The target is a DNA methylase from Methylophilaceae, possibly a single domain of it.

Target sequence: MMRKKISAKDLNIKVDSGKEQALFKWFLASYLFGHRISQQIAVRTWQVFMDNGLTSAQKIAGQSWQHLVDLLGEGHYKRYDESTARNLLEMATFLQIRYQGKISHLIQTADNKNALSAKLQEIKGVGPKVSEIFLREIRL

Starting nanobody, numbered sequentially along the chain: QVQLVESGGGLVQAEGSLRLSCLVSGDTISDNVLGWYRQAPGKQREFVARIDFADRTEYADSVRGRFTISKDNSKKTLYLQMGSLQPEDTAVYYCRLKSYYTYWGQGTQVTVSS

Computed backbone of the complex, before any changes:
């Protein structure tokens, strides 16, 4: 776990473009990495989500809980699949209601990384670890 | 590249009015947070007003009721209508755009004489 950290570049995510899809892809990766699941399982699961076009809050919010459980299972993300599927739906709905479905809008409301970390942690399933991982790639 | 150019500053009598403009090039403004800040000589830059992607506005207490922020997305222009101006409003006024990155204009001088 601690010997090599997977970066946005390792996942071919161009965070510095500032484009919403890139920011959301990295946010979702950070979301999956920030739990007690091996890095390899988290990357595999993230790739399953990418392969199924789940690259925005709107796309995730449009999924059934069962379909999200099935996709997590394809990634071998099984120990917490049911709660993670519920948390993903709640996260997506939160972004839709508060930020027009855009993580970039949440970023724009924060003047510094401390403020951004606090706003991120208002999202269901985002604790200090997910926030810390996400912020490694964000330049304010 | 994103550039912001302020205009509309000048010298005005107390109780007068001015309208500041900020033309944005290199990005749209509809999906971003924009604002006005000001800096008087010897003081720190301070927040004046902002408008977000949902047209929600916020004002510093010192200007609420006297200043109005607005924007025109099609013209990529941010405005600040300043009324009931006082000598204390004398400052360089800066336009700010917050997208993923933060961008500042070069500023426009507003001077309010007593």
């Amino acid at each position: 776990m601690m010997r090599k950290k997977i970066s946005a570049k390792d996942l071919n995510i161009k965070v510095d473009s500032g484009k919403e899809q890139a920011l959301f892809k990295w946010f979702l990766a950070s979301y999956l990495f920030g739990h007690r699941i091996s890095q390899q399982i988290a990357v595999r699961t993230w790739q399953v989500f990418m392969d199924n076009g789940l690259t925005s809050a709107q796309k995730i919010a449009g999924q059934s809980w069962q379909h999200l459980v099935d996709l997590l299972g394809e990634g071998h993300y099984k120990r917490y699949d049911e709660s993670t599927a519920r948390n993903l739906l709640e996260m997506a709905t939160f972004l839709q209601i508060r930020y027009q479905g855009k993580i970039s809008h949440l970023i724009q409301t924060a003047d510094n990384k401390n403020a951004l970390s606090a706003k991120l942690q208002e999202i269901k399933g985002v604790g200090p670890k997910v926030s810390e991982i996400f912020l490694r790639e964000i330049r304010l | 590249q994103v550039q912001l150019v302020e205009s509309g500053g000048g010298l005005v009598q107390a109780e007068g009015s001015l309208r500041l403009s900020c033309l944005v090039s290199g990005d749209t403004i509809s999906d971003n947070v924009l604002g006005w800040y000001r800096q008087a000589p010897g003081k720190q830059r301070e927040f004046v007003a902002r408008i977000d992607f949902a047209d929600r506005t916020e004002y510093a207490d010192s200007v609420r009721g006297r200043f109005t922020i607005s924007k025109d997305n099609s013209k990529k222009t941010l405005y600040l209508q300043m009324g009931s101006l006082q000598p204390e409003d004398t400052a360089v006024y800066y336009c700010r755009l917050k997208s993923y990155y933060t961008y500042w204009g070069q500023g426009t001088q507003v001077t309010v004489s007593s």

The structures and binding effects described here are all inferred by computation, and none has been measured.

## V33Y

In which direction does V33Y push predicted binding? Downward. The binder's V33, in CDR1, rests against target Q108. Tyrosine keeps that contact and reaches target T109, while binder F53 trades T109 for target Y99. The large ring may be crowding a neighbor out of place. The starting design remains the parent sequence, the one each mutant is built on and compared with.

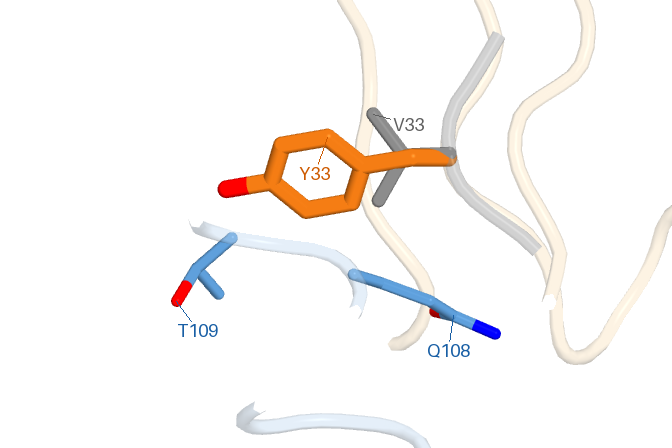
V33Y beside target Q108 and T109, with the old side chain in gray, the new one in orange and target residues in blue. Dashes in these pictures mark polar contacts in a single prediction; the text counts only contacts that most of the models share.

## Y100V

How would Y100V change the interaction with the target? It is predicted to weaken it. In CDR3, binder Y100 lies against target G18, L23 and I138 and hydrogen bonds to the backbone of E137 and R139. Valine keeps only the contact with G18, probably because it is too short to span this patch and has no polar tip. Tyrosine stays.

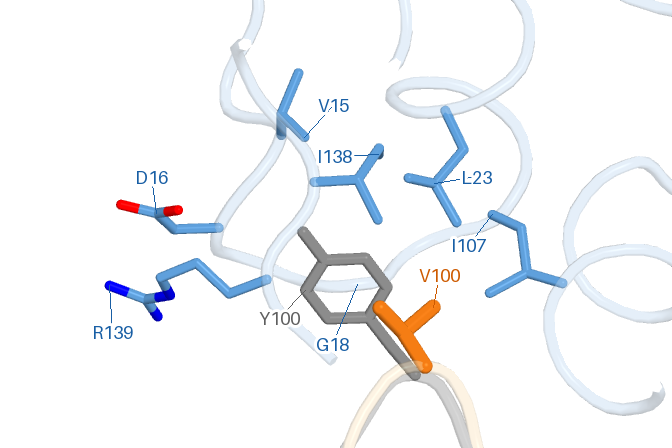
Y100V with target G18, L23, I138 and R139.

## F53Y+Y101F

In what direction, if any, would F53Y+Y101F move binding? Sharply downward, in the prediction. Binder F53, in CDR2, sits against target H105 and T109, and binder Y101, in CDR3, hydrogen bonds to the backbone of target D16. The mutant adds a hydroxyl to one ring and removes one from the other. It cannot be placed reliably on the target, so neither substitution can be singled out, and both are dropped.

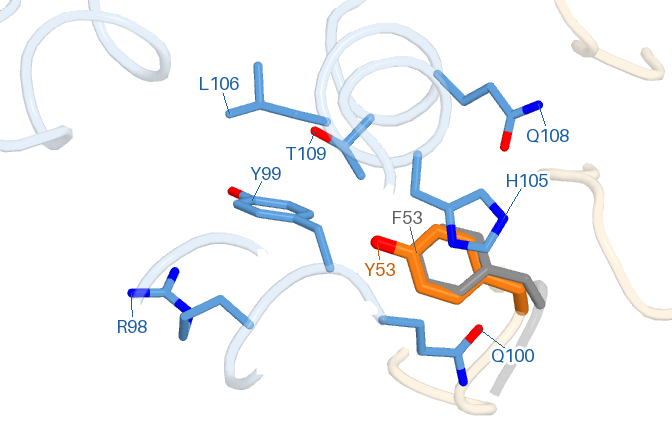
F53Y with target Y99, Q100, H105 and T109.

## K98R

Can you tell me whether K98R affects how the binder binds? It seems to: predicted binding improves. The lysine in CDR3 simply leans on target Q108. Arginine does so too and adds hydrogen bonds to the backbone of target I107 and A110, while binder F53 picks up target Y99. Arginine's broad end carries several hydrogen bond donors, which likely lets it bridge backbone carbonyls that lysine does not. This mutant becomes the parent sequence.

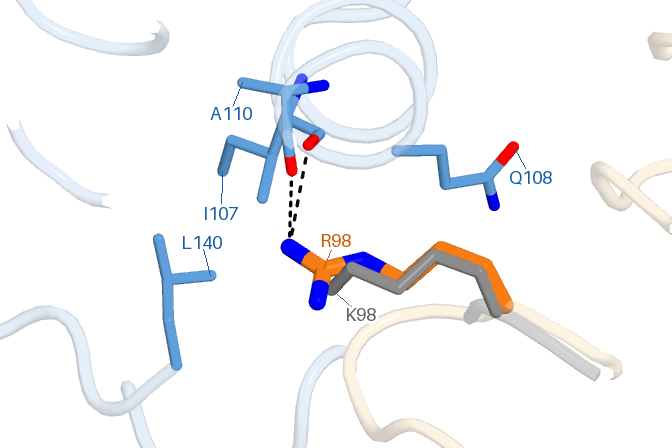
K98R with target I107, Q108, A110 and L140.

## N32H+R96F

Can N32H+R96F be regarded as beneficial for engaging the target? No, it is predicted to be inconsequential. In CDR1, histidine gives up the asparagine's hydrogen bond to target Q108, and in CDR3, phenylalanine gives up the arginine's salt bridge to target D111. Binder D31 also loses its backbone bond to Q108. However, binder R98 now pairs with D111 and moves a hydrogen bond from the backbone of target I107 to that of Q108, which may compensate. The parent sequence is unchanged.

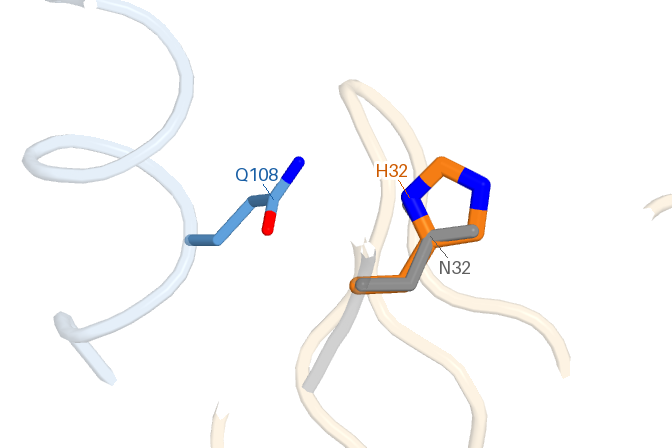
N32H beside target Q108.

## S99L

In which direction does S99L push predicted binding? Steeply downward. Binder S99, in CDR3, only grazes target Q108, and the mutant yields no trustworthy bound structure, so the contacts do not explain the loss. Perhaps leucine's branched, greasy bulk disturbs the loop that presents binder R98 and Y100 on either side. Serine is kept.

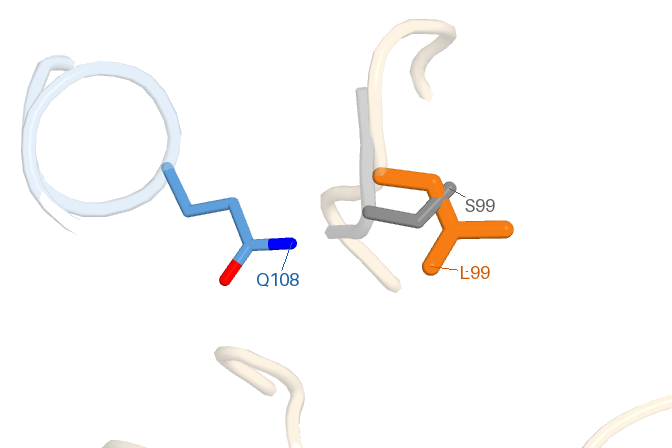
S99L beside target Q108.

## F53Y+Y100F

How would F53Y+Y100F change the interaction? It is expected to weaken it greatly. Tyrosine at binder position 53 keeps target H105 but exchanges target Y99 and T109 for Q100. Phenylalanine at binder position 100 keeps target G18 and L23 and gains V15 and D16, but loses I138 and the hydrogen bond to the R139 backbone. The missing hydroxyl may have anchored that ring, though either substitution could contribute. Neither is retained.

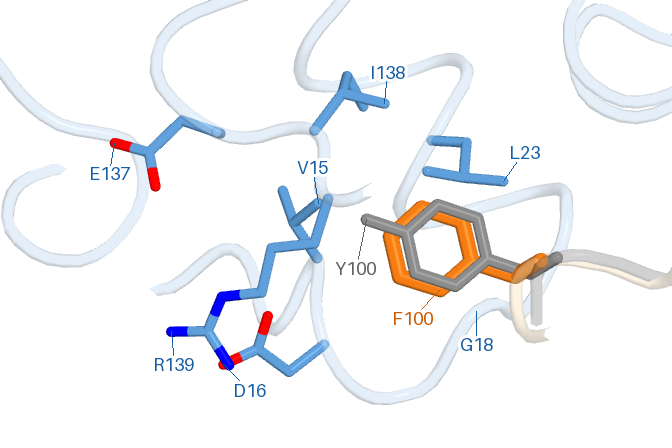
Y100F with target V15, D16, G18, L23, I138 and R139.

## F53Y+R96K

In what direction, if any, would F53Y+R96K move binding? Downward, as modelled. Binder Y53 again touches target Q100 and H105 at the expense of Y99 and T109. Lysine at binder position 96 preserves the positive charge, yet only brushes target D111 where arginine forms a salt bridge, plausibly because it is shorter. The cost cannot be divided between the two, and the parent sequence stands.

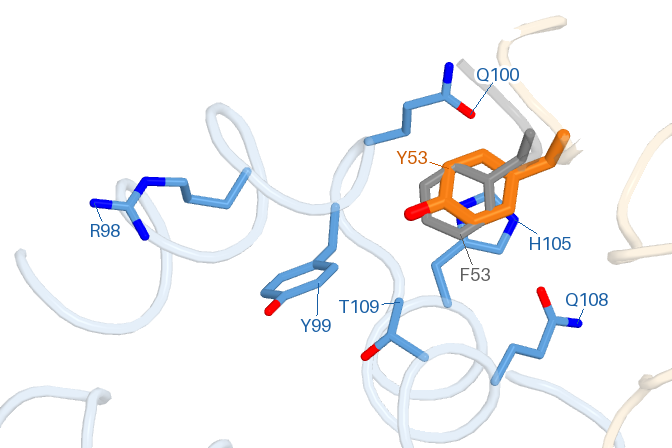
F53Y among target Y99, Q100, H105 and T109.

## F53W

Does F53W affect how the binder binds? It doesn't appear to: predicted binding is about the same. Tryptophan keeps the phenylalanine's contacts with target Y99, H105 and T109 and extends to Q100, while binder R98 gains target L140. This surface apparently has room for a larger ring, but touching more residues brings no clear benefit here. The parent sequence keeps F53.

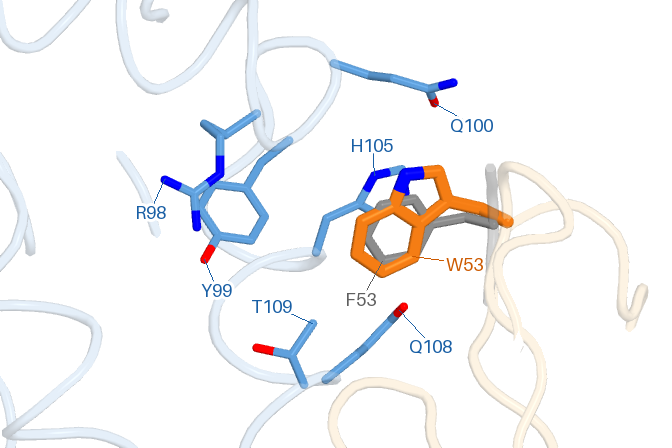
F53W with target Y99, Q100, H105 and T109.

## F53Y+S99K

Can F53Y+S99K be regarded as beneficial? No, it is predicted to be detrimental. Binder Y53 once more leaves target Y99 and T109 for Q100. Lysine at binder position 99 hardly meets target Q108, like the serine before it, and binder N32 loses its hydrogen bond to that glutamine. F53Y has now appeared in several weaker mutants, which makes it suspect, but always with a partner. Both substitutions are set aside.

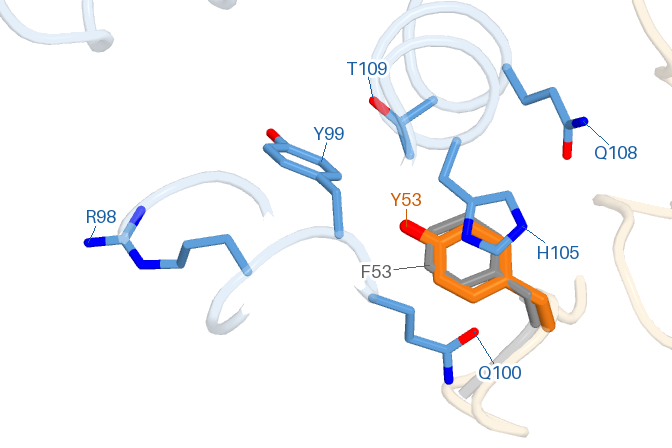
F53Y near target Y99, Q100, H105, Q108 and T109.

## D31E

In which direction does D31E push computed binding? Downward. Binder D31, in CDR1, forms a salt bridge with target K102, hydrogen bonds to H105 while nestling against it, and makes a backbone hydrogen bond to Q108. Glutamate preserves the polar links but loses the close fit against H105. The charge is the same, so the extra carbon probably makes the side chain too long to sit snugly. Aspartate stays.

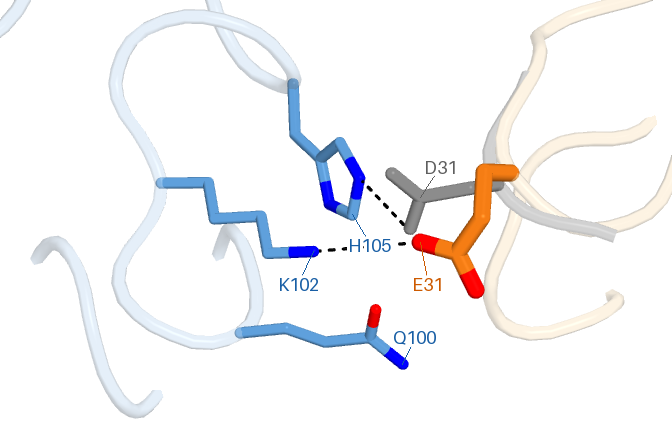
D31E with target Q100, K102 and H105.

## V33I

How would V33I change the interaction with the target? It is predicted to strengthen it. Isoleucine keeps the valine's contact with target Q108 and adds T109, and the mutant comes out ahead despite losing a salt bridge between binder R50 and target D111. Tyrosine reaches the same two residues and fares worse, so the likely advantage is filling a small space without a ring's bulk. V33I joins K98R in the parent sequence.

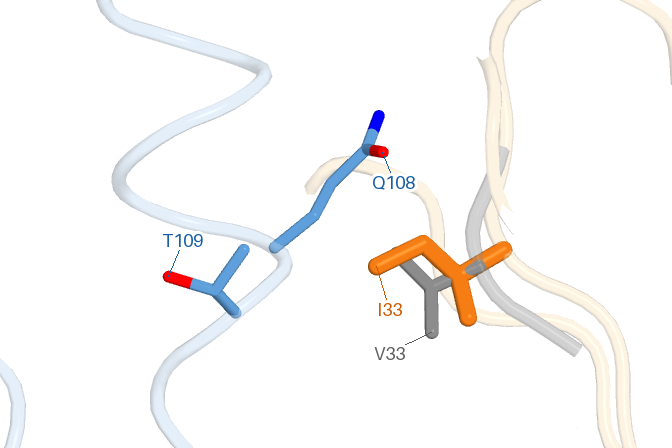
V33I beside target Q108 and T109.

## N32H+F53W

In what direction, if any, would N32H+F53W move binding? Upward, in the prediction. In the current parent sequence, binder F53 touches target H105 and T109. Tryptophan leaves T109, spreads over target Y99, Q100 and H105, and hydrogen bonds to Q108, just as binder H32 gives up the asparagine's bond to that residue.

Tryptophan has a ring NH that phenylalanine lacks, so it may take over as the glutamine's partner. Since F53W alone makes little difference with valine at position 33, the gain could depend on H32, I33 or both. The two substitutions are carried forward together.

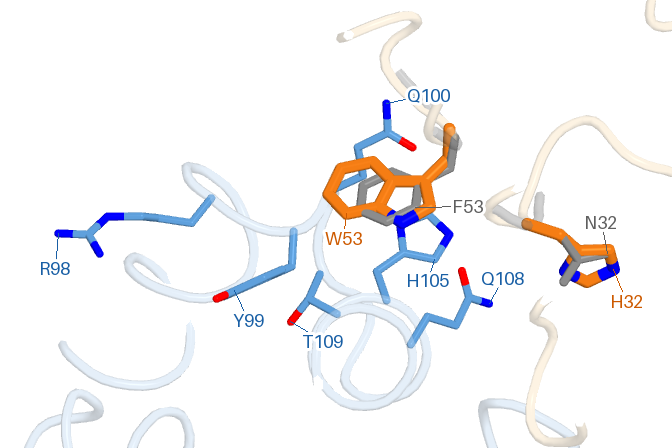
N32H+F53W with target Y99, Q100, H105, Q108 and T109.

## I33Y+Y100F

Can you tell me whether I33Y+Y100F affects binding? It seems to: predicted binding weakens greatly. Binder Y33 keeps target Q108 and T109 and even adds a backbone hydrogen bond to Q108. Binder F100 retains target G18, L23 and I138 and gains V15 and D16, but has no bond to the R139 backbone. Both mutants containing Y100F lose that bond, which suggests it matters, although bulk at position 33 may also hurt. Neither substitution is adopted.

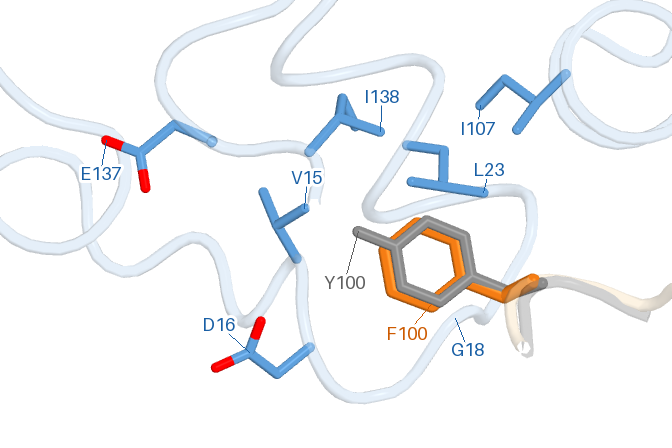
Y100F with target V15, D16, G18, L23 and I138.

## Y100R

Can Y100R be regarded as beneficial for engaging the target? No, it is predicted to be highly detrimental. Arginine forms a salt bridge with target D16 and hydrogen bonds to the backbone of V15 and D16, but abandons all of the tyrosine's contacts with G18, L23, I138 and R139. Binder Y101 also loses its bond to target D16, and binder D31 its backbone bond to target H105. A new charge pair apparently cannot replace a ring covering a nonpolar patch, and tyrosine stays.

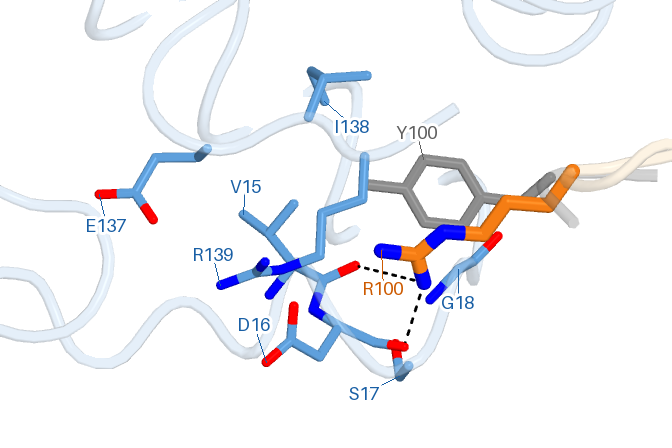
Y100R with target V15, D16, G18, I138 and R139.

## S99T

In which direction does S99T push predicted binding? Nowhere; it stays about level. Threonine, like serine, only skims target Q108. Binder D31 settles against target H105, and binder W53 gains target T109 while switching its hydrogen bond from Q108 to H105. Set beside leucine, this suggests that the loop tolerates a small polar replacement. The parent sequence keeps serine.

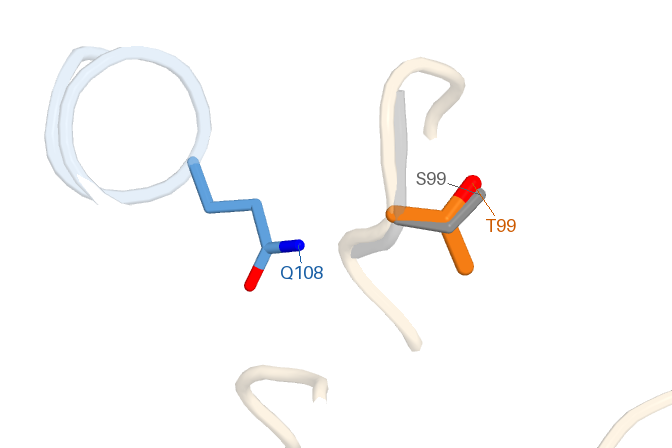
S99T beside target Q108.

## Y101Q

How would Y101Q change the interaction? It is expected to weaken it. Binder Y101 hydrogen bonds to the backbone of target D16, whereas glutamine finds no lasting contact with the target. Glutamine can donate hydrogen bonds too, but it is shorter and more flexible, so it probably cannot hold a donor in the same place. Y101 is retained.

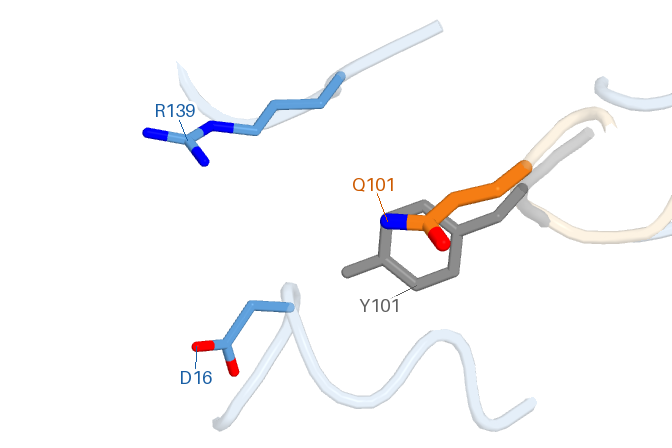
Y101Q with target D16 and R139.

## Y101K

In what direction, if any, would Y101K move binding? Far downward, as computed. Lysine might seem a natural partner for the acidic target D16, but the tyrosine's bond is to that residue's backbone. Lysine loses it and forms no stable contact in return. The contacts do not show why it fares so poorly compared with glutamine, though an unpaired charge near target R139 is one possibility. The parent sequence stands.

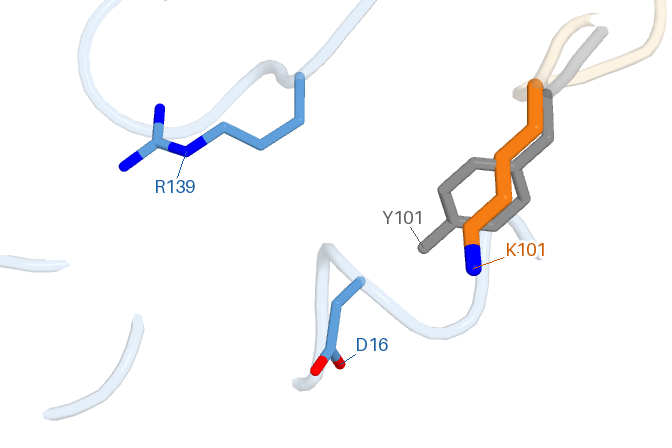
Y101K with target D16 and R139.

## What the target wants

The best design carries N32H+V33I+F53W+K98R. It is predicted to bind far better than the starting nanobody, and its interface is modelled with confidence.

Final sequence: QVQLVESGGGLVQAEGSLRLSCLVSGDTISDHILGWYRQAPGKQREFVARIDWADRTEYADSVRGRFTISKDNSKKTLYLQMGSLQPEDTAVYYCRLRSYYTYWGQGTQVTVSS

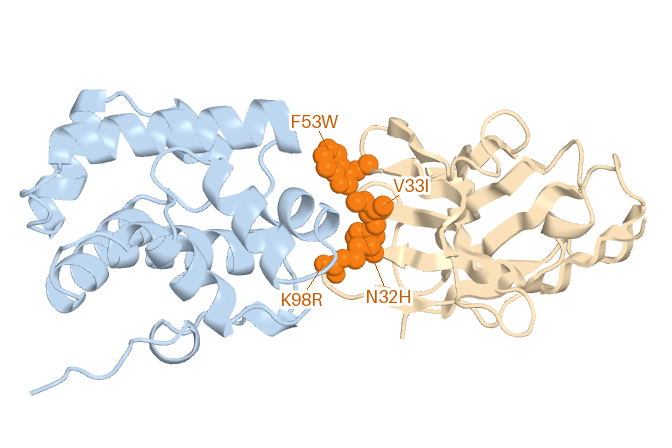
The whole final complex, with the target in pale blue, the binder in pale orange and the side chains that differ from the start as orange spheres.

In CDR3, the predictions favor side chains that hydrogen bond to the target's backbone: arginine at 98 for target I107 and A110, tyrosine at 100 for target R139, and tyrosine at 101 for target D16. The ring of binder Y100 also covers target G18, L23 and I138. Binder R96 pairs with target D111, though its loss seems tolerable when binder R98 takes over.

Around target H105 and Q108, they favor a close fit: a short acid at binder position 31 to meet target K102, isoleucine at 33, and phenylalanine or tryptophan at 53. Tryptophan does best in the company of binder H32 and I33.

They argue against replacing binder Y100 or Y101, lengthening D31, or placing tyrosine at 33, and they favor keeping position 99 small and polar. Tyrosine at 53 also looks unfavorable, although it is never tested alone. Extra contacts or a new salt bridge do not by themselves raise predicted binding to this target.